Interviewer: The target is calpastatin from an unclassified Limnohabitans, possibly just one domain of it: MVRSEGTLDRFTEAQDLHWYQVVEELAAGHKQTHWMWFVFPQLRGLGSSRLAHYFGLADPKEAAEYWDNDLLGDRLRSCIEILLGLPKGTRPEKVLGKIDAMKLRSCMTIFANVSSEDERIVEVLARYFGSERCQLTLDIINNSPKARRMYISR

The starting minibinder is: SSSSSSSAKKLKEMLEFVREVKRDVRKAVEIIQSGGGDDDDDYAYLFGDVNGISPEETLREISSIILAILKRNFNLSATEIAIVQSELASLQ

Predicted structure:
């Protein structure tokens, strides 16, 4: 259906519609509206919903481009800082709900990889998830042509 | 004519996209109502758990995003926008 699924503009356009609401909800520590797909994106193939596909990062290269994009990278860093500013001991499922907490972990996992283990991302993983990463995401990242095939993004 | 055929194809594609999203919303509700277990096979169908809102409220809430996606990928007339908005008005 949609050929523009491979451009970063899809994220900025969606974010621009709702950005103040995203920041307010995240800073309050209680997500109330639907924005995970385009605020905390994850690798494509983890989800089969149409919007999960549209906003899915095609591969680690696109995640690196996202991280290095002036606007998108800065917005993601700002959201990470907000999460680190919530009270210690805050449970991710209380902030986001069970499913969106899993999406956050998947997002932090791919961005830890492409940011060379950014210290703030590592801190989110430690505080919110006991340093546990999304194994499906790691399987996609570690897809080696040399023999250790675990999972291929679709 | 070519223009007429292209317009029909465009409308069909837009409505298929909208209907796919509506099915996803219904699936998310079914998972939540069934108690959504530790089985994460359905992880991809969920839009996330926004406590206390109905599937209809969910659809209304994401309608601006859906319309933005369609506008990015098609050149929409006012008539086509109205058709899409009508389709977004209910989960049926």
């Amino acid at each position: 259906m949609v050929r523009s699924e491979g451009t970063l503009d899809r994220f900025t356009e969606a974010q621009d519609l709702h950005w103040y609401q995203v920041v307010e909800e995240l800073a309050a520590g209680h997500k109330q509206t639907h924005w995970m797909w385009f605020v905390f994106p994850q690798l494509r193939g983890l989800g089969s919903s149409r919007l999960a596909h549209y906003f899915g990062l095609a591969d680690p290269k696109e995640a690196a481009e996202y991280w290095d994009n002036d606007l998108l990278g800065d917005r993601l860093r700002s959201c990470i800082e907000i999460l680190l500013g919530l009270p210690k001991g805050t449970r991710p499922e209380k902030v986001l709900g069970k499913i969106d907490a899993m999406k956050l972990r998947s997002c932090m996992t791919i961005f830890a990889n492409v940011s060379s283990e950014d210290e703030r991302i590592v801190e989110v993983l430690a505080r919110y998830f006991g340093s546990e990463r999304c194994q499906l995401t790691l399987d996609i990242i570690n897809n080696s042509p040399k023999a250790r095939r675990m999972y291929i993004s679709r | 004519s070519s223009s007429s055929s292209s317009s029909a194809k465009k409308l069909k594609e837009m409505l298929e996209f909208v209907r796919e999203v509506k099915r996803d919303v219904r699936k998310a509700v079914e998972i939540i109502q069934s108690g959504g277990g530790d089985d994460d096979d359905d992880y991809a169908y969920l839009f996330g758990d926004v406590n206390g809102i109905s599937p209809e409220e969910t659809l209304r809430e994401i309608s601006s995003i859906i319309l933005a996606i369609l506008k990015r990928n098609f050149n929409l007339s006012a008539t086509e926008i109205a058709i899409v908005q009508s389709e977004l008005a209910s989960l049926q």

Designer: All structures and outcomes here are predictions, with no binding measurements behind them.

Interviewer: The first candidate changes the binder's Leu46 to Gln, Asp49 to Glu and Ile65 to Asp. How does it fare?

Designer: It ranks far worse, with no reliable binding pose. Leu46 and Asp49 only graze the target, whereas Ile65, in helix 3, rests against the target's Ala14, His18, Phe38 and Phe55. Burying a charge in that largely nonpolar patch is a likely cost, though the swaps aren't separated.

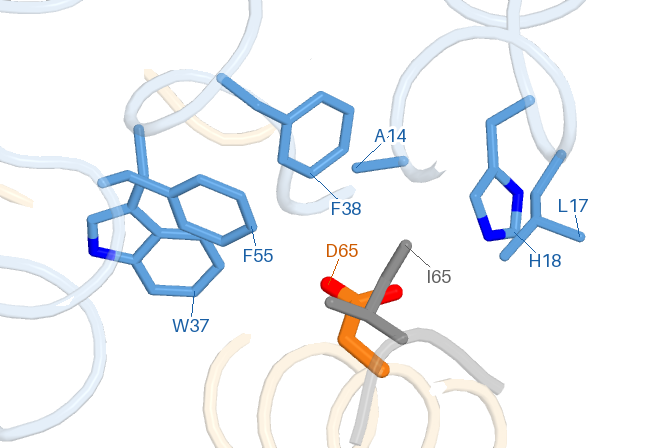
Ile65 to Asp overlaid on the earlier pose, with the old side chain gray, the new one orange, and target residues including Ala14, His18, Phe38 and Phe55 blue. Only one of the repeated predictions is pictured each time, with dashes for its possible hydrogen bonds; the description keeps to bonds found in a majority of the models.

Interviewer: What about Ile69 to Leu alone?

Designer: That is predicted to be very harmful. Ile69 lies against the target's Tyr54 and Phe55, and with leucine no convincing complex forms. The two are equally large but branch at different carbons, so shape probably matters beside these rings.

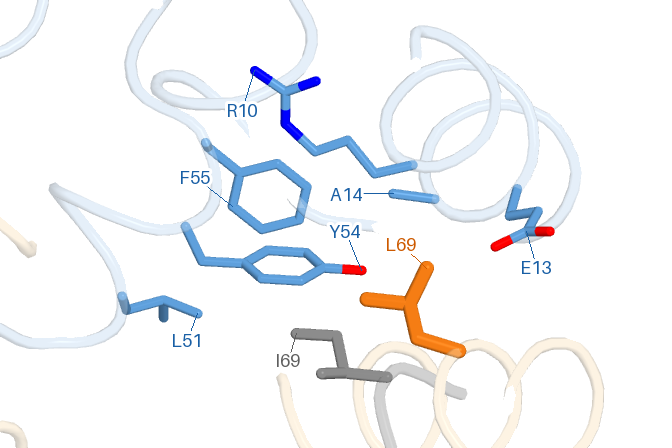
Ile69 to Leu near the target's Leu51, Tyr54 and Phe55.

Interviewer: And Glu20 to Leu, Asp24 to Thr and Leu46 to Ile?

Designer: They underperform badly in silico, leaving the pose uncertain. In the binder's helix 1, Glu20 forms a salt bridge with the target's Arg50, and Asp24 hydrogen-bonds to that arginine's backbone. Removing both acids may undo this anchor, although the swap at the peripheral Leu46 could contribute.

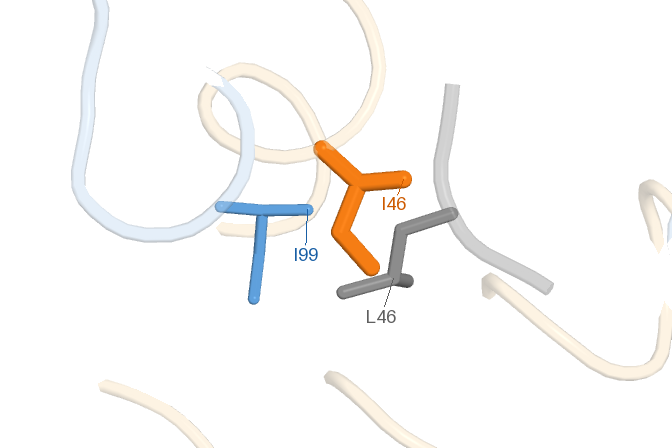
Leu46 to Ile overlaid on the earlier pose, near the target's Ile99.

Interviewer: What does Ile62 to Ala do?

Designer: It is computed to be strongly unfavorable, and no dependable pose remains. Ile62, in helix 3, packs against the target's His34 and Trp37. Alanine's methyl group presumably cannot fill that space.

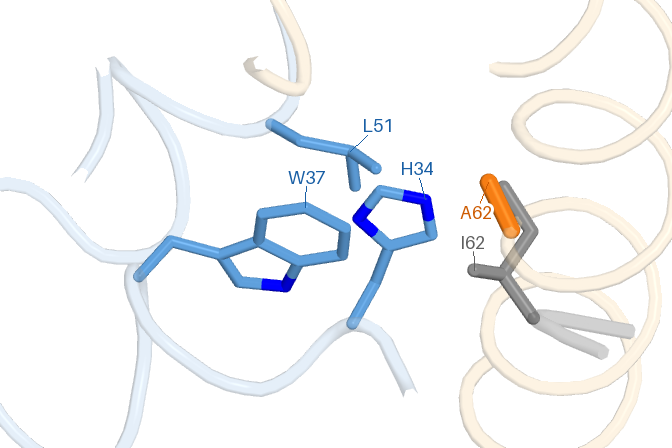
Ile62 to Ala beside the target's His34, Trp37 and Leu51.

Interviewer: Suppose we combine Asp40 to Phe, Tyr43 to Leu and Leu70 to Met.

Designer: The combination ranks worse. Phe40 gives a binder loop new packing against the target's Met102 and Leu136, while Leu43 loses tyrosine's faint touch on the target's Ile99. Position 70 has no lasting target contact either way. The binder's Asp42 and Tyr45 gain hydrogen bonds, but its Asp24 lets go of the target's Ser49 and Arg50, which may outweigh the gains.

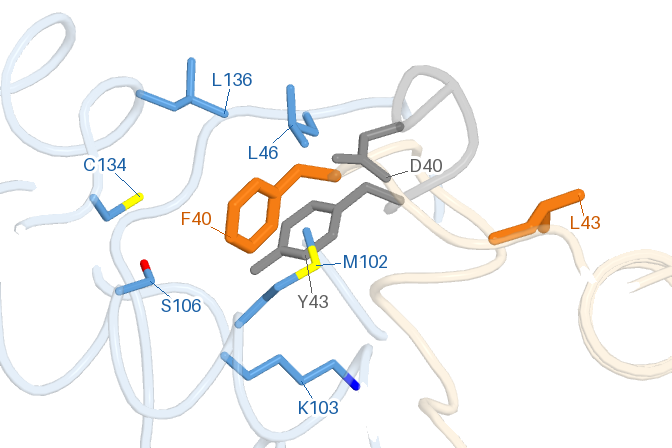
Asp40 to Phe and Tyr43 to Leu, with the old binder overlaid on the new pose, near the target's Met102, Lys103 and Leu136.

Interviewer: How about Arg72 to Leu?

Designer: This swap is predicted to be helpful, and it is carried forward in the best design so far. Arg72, in helix 3, has a hydrogen bond to the target's Thr7 and a salt bridge with its Glu13. Leucine gives up both and nestles against the target's Ser4, Asp9, Arg10 and Glu13. Polar residues have carbon-rich stretches too, and covering them may be worth more than a salt bridge competing with water.

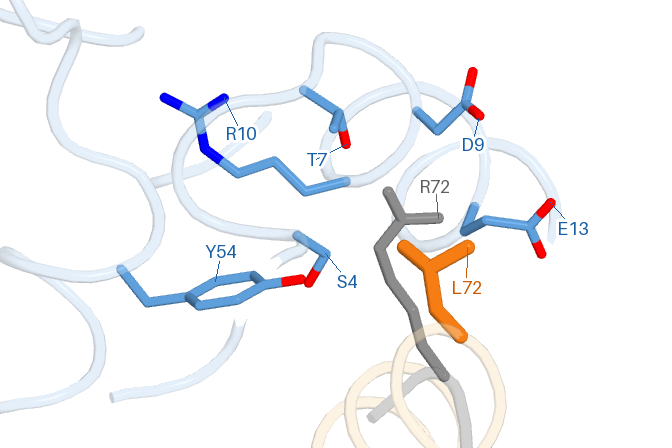
Arg72 to Leu among the target's Ser4, Thr7, Asp9, Arg10 and Glu13.

Interviewer: Next door, what happens with Asn73 to Val?

Designer: It ranks far below the Leu72 design, without a trustworthy pose. Asn73 hydrogen-bonds to the backbone of the target's Arg3 and Ser4, and to the Ser4 side chain. Valine's side chain cannot make those bonds, which probably help secure the target's N-terminal loop.

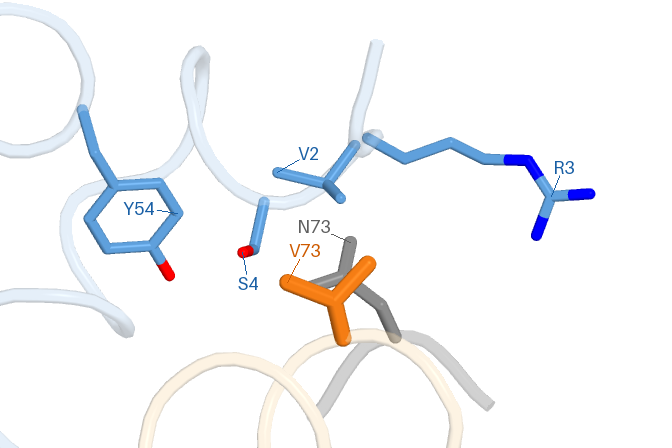
Asn73 to Val overlaid on the earlier pose, beside the target's Val2, Arg3 and Ser4.

Interviewer: Take Phe17 to Trp, Glu61 to Asn and Ile69 to Ala together.

Designer: They are computed to be unfavorable. In helix 1, Trp17 keeps phenylalanine's contacts with the target's Arg50 and Leu51 but misses Val2 and Tyr54. Asn61 lacks glutamate's hydrogen bonds to the target's His34, and Ala69 still reaches the target's Tyr54 but not Phe55. Each site loses something, so no one swap can be blamed.

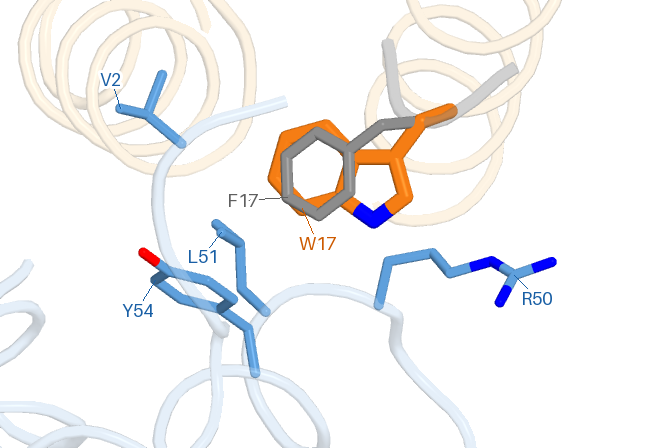
Phe17 to Trp near the target's Val2, Arg50, Leu51 and Tyr54.

Interviewer: And Asp24 to Glu?

Designer: That underperforms in silico. Glutamate keeps the packing on the target's Ser49 and the hydrogen bond to its Arg50 backbone, and even adds packing on Arg50. The contacts don't explain the decline, though a longer, more flexible side chain may cost more to hold still.

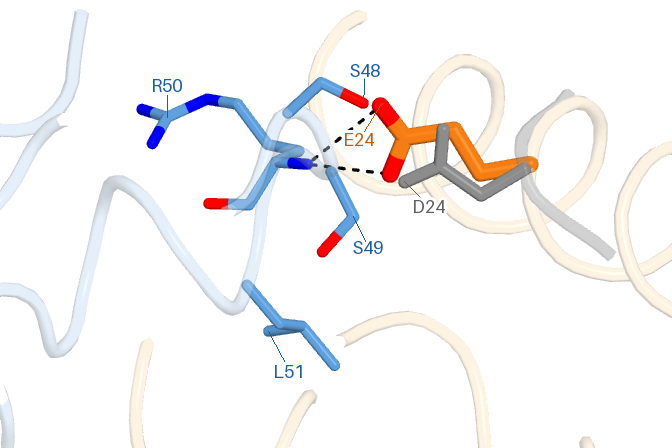
Asp24 to Glu beside the target's Ser49, Arg50 and Leu51.

Interviewer: What comes of Asn73 to Arg?

Designer: The prediction is that it is very harmful. Arginine finds a salt bridge with the target's Glu5, but loses asparagine's hydrogen bonds and brings positive charge close to the target's Arg50. The binder's Val50, Thr58 and Glu61 also lose packing on the target loop from Gln32 to His34. As with valine, the missing backbone bonds look important.

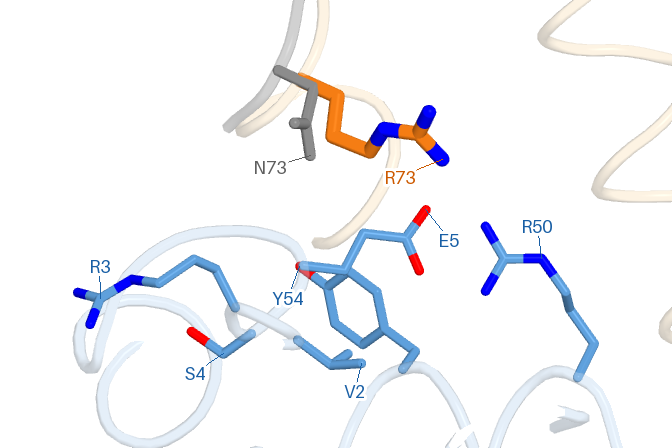
Asn73 to Arg near the target's Arg3, Ser4, Glu5 and Arg50.

Interviewer: How do Asp49 to Lys, Glu61 to Asp and Ile65 to Val fare?

Designer: They rank far worse, and the complex is no longer placed with confidence. In the best design so far, Asp49 sits in a loop and hydrogen-bonds to the target's backbone from Lys98 to Asp100. Lysine reverses its charge, Asp61 may be too short to reach the target's His34, and Val65 offers less bulk to the target's Phe38 and Phe55. This candidate cannot separate those effects.

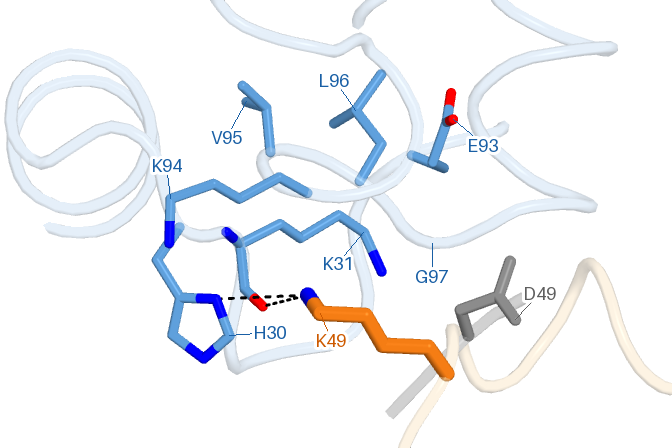
Asp49 to Lys near the target's His30, Lys31, Leu96 and Gly97.

Interviewer: Consider Glu13 to Phe, Ala68 to Glu and Leu72 to Tyr in the binder.

Designer: That set is computed to be highly unfavorable. Phe13 gains packing on the target's Val2, and Tyr72 hydrogen-bonds to the target's Asp9 but loses leucine's contact with Arg10. Glu68 packs against the target's Leu17 while placing its negative charge near the target's Glu13. Repulsion there is a plausible contributor.

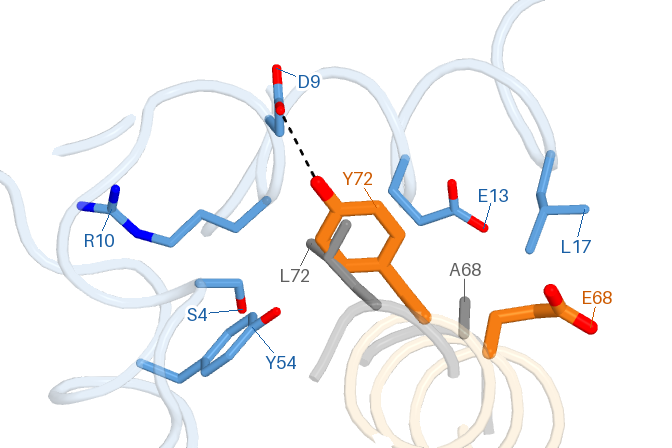
Leu72 to Tyr and Ala68 to Glu near the target's Asp9, Arg10, Glu13 and Leu17.

Interviewer: What about Asp24 to Asn, Ile65 to Thr and Ile69 to Phe?

Designer: In silico they underperform severely and yield no credible pose. Asn24 removes a charge near the target's Arg50, Thr65 brings a hydroxyl to the target's Phe38 and Phe55, and Phe69 may crowd its Tyr54. Any of these could be responsible.

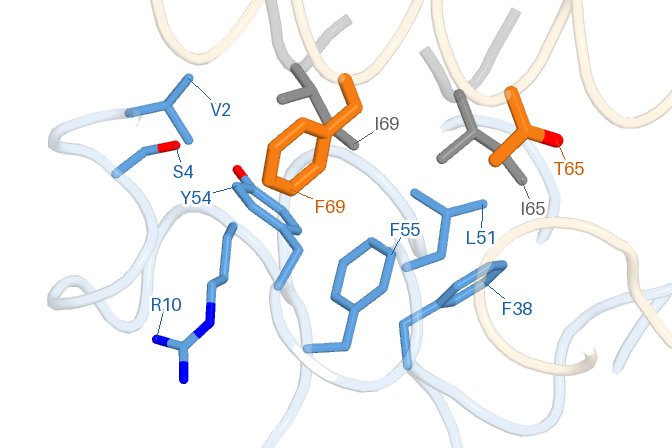
Ile65 to Thr and Ile69 to Phe overlaid on the earlier pose, near the target's Phe38, Tyr54 and Phe55.

Interviewer: And Asp40 to Lys, Asp49 to Gln and Ile53 to Leu, all in binder loops?

Designer: Together they are predicted to be very harmful, with no well-defined pose. Asp49 has those bonds to the target's backbone to lose, but Asp40 makes no lasting contact and Ile53 only brushes the target's His34. Changes in loop shape or charge could matter as well, so the cause stays open.

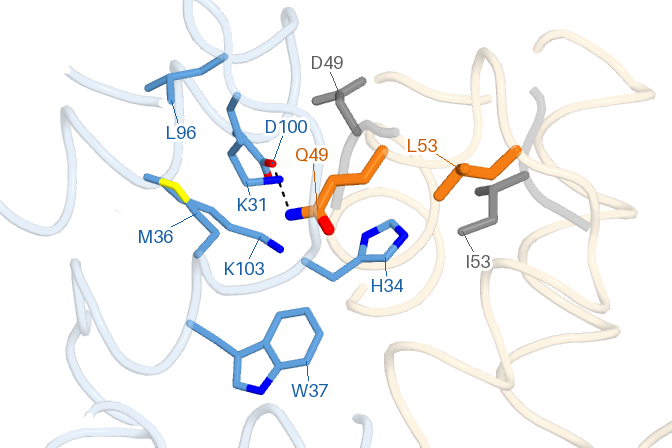
Asp49 to Gln and Ile53 to Leu near the target's Lys31, His34 and Asp100.

Interviewer: What is the effect of Ser64 to Met?

Designer: It ranks much worse. Both side chains, at this spot in helix 3, only skim the target's Leu17 and His18, so the contacts leave the drop unexplained.

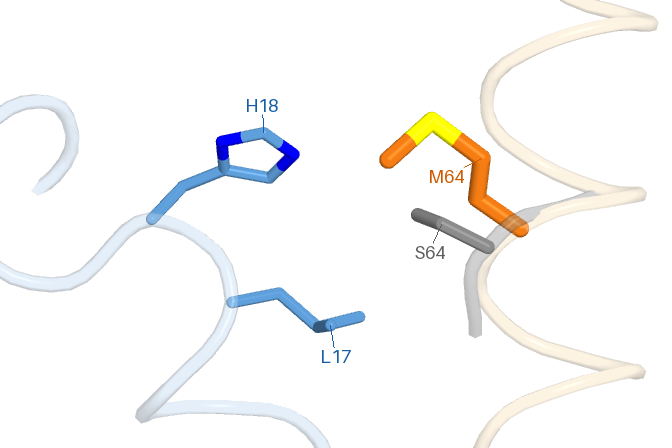
Ser64 to Met beside the target's Leu17 and His18.

Interviewer: And Ile65 to Val by itself?

Designer: That is predicted to be harmless, ranking about level, and Ile65 stays. Valine loses the target's His18 but keeps Phe38 and Phe55, suggesting that nonpolar contact with those rings is what counts. It also points to the other swaps, or the combination, as the trouble when Val65 came with Lys49 and Asp61.

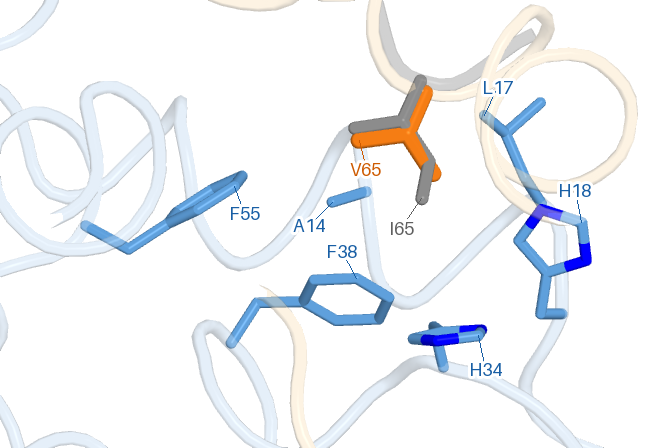
Ile65 to Val near the target's His18, Phe38 and Phe55.

Interviewer: How about Leu46 to Asp, Asp49 to Gln and Ile65 to Leu?

Designer: This candidate outperforms the best design so far in silico, and all three swaps are carried forward. Leu65 keeps the target's Phe38 and Phe55 and trades His18 for Ala14 and Leu17. In helix 2, Asp46 hydrogen-bonds to the target's Ser49, which Leu46 did through its backbone. Gln49 has no lasting target contact, so aspartate's bonds are dispensable in this setting. The binder's Asn51 and Asn73 gain hydrogen bonds to the target's His30 and Tyr54 respectively, while its Ile62 leaves the target's Trp37. Fuller packing around Leu65 may help, but the credit belongs to the set.

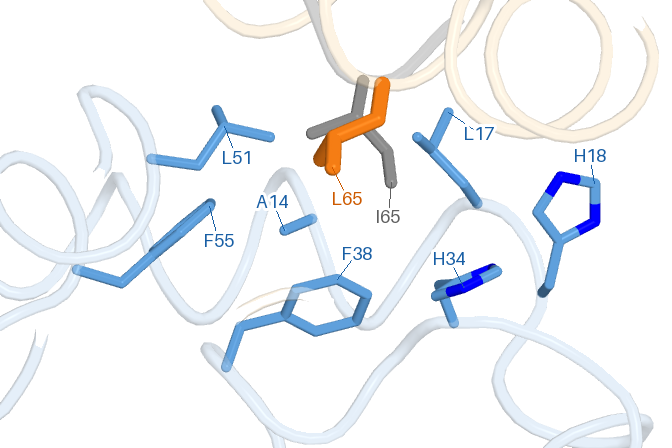
Ile65 to Leu among the target's Ala14, Leu17, Phe38 and Phe55.

Interviewer: What does the binder's Val50 to Pro do?

Designer: It is computed to be roughly neutral, and Val50 stays. Proline gives up this loop position's packing on the target's Gln32 and His34, so those contacts seem to contribute little.

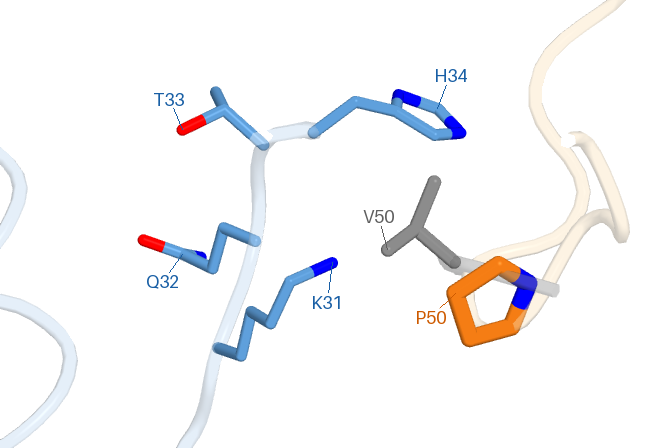
Val50 to Pro near the target's Gln32, Thr33 and His34.

Interviewer: Which design is best overall?

Designer: The one with Leu46 to Asp, Asp49 to Gln, Ile65 to Leu and Arg72 to Leu. It ranks far better than the start, and its interface is confidently predicted: SSSSSSSAKKLKEMLEFVREVKRDVRKAVEIIQSGGGDDDDDYAYDFGQVNGISPEETLREISSLILAILKLNFNLSATEIAIVQSELASLQ

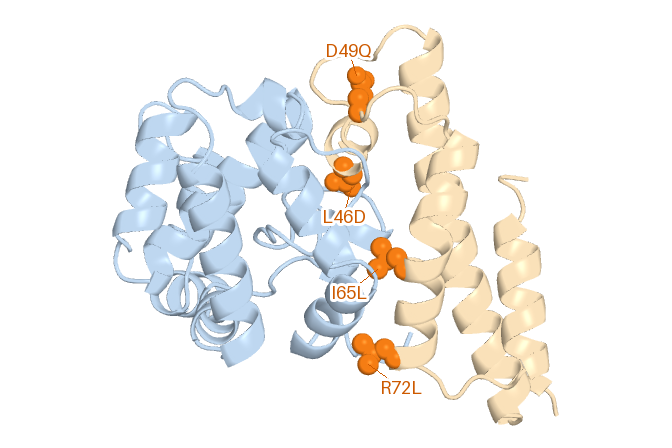
The final complex, with the target pale blue, the binder pale orange and the side chains that differ from the start as orange spheres.

Interviewer: So what does this target want from a binder?

Designer: The predictions favor well-fitted nonpolar side chains along binder helix 3: leucine, isoleucine or valine at 65 against the target's Phe38 and Phe55, isoleucine at 69 against its Tyr54 and Phe55, and leucine at 72 across its Asp9, Arg10 and Glu13. Ile62 is worth keeping, although its target contacts fade in the final model.

Around that core, they favor Asn73 bonding to the target's Ser4 and Tyr54, and Asp24 bonding to the backbone of its Arg50. Less directly supported are the binder's Phe17 and Glu20 against that arginine, Glu61 at the target's His34, and Asp46 at its Ser49.

They disfavor alanine at binder position 62, methionine at 64, leucine at 69, glutamate at 24, and valine or arginine at 73. Polar groups at 65 and an acid at 68 are also suspect, though seen only in combinations. An added contact or salt bridge is no guarantee of tighter predicted binding, especially when existing hydrogen bonds are lost along the way.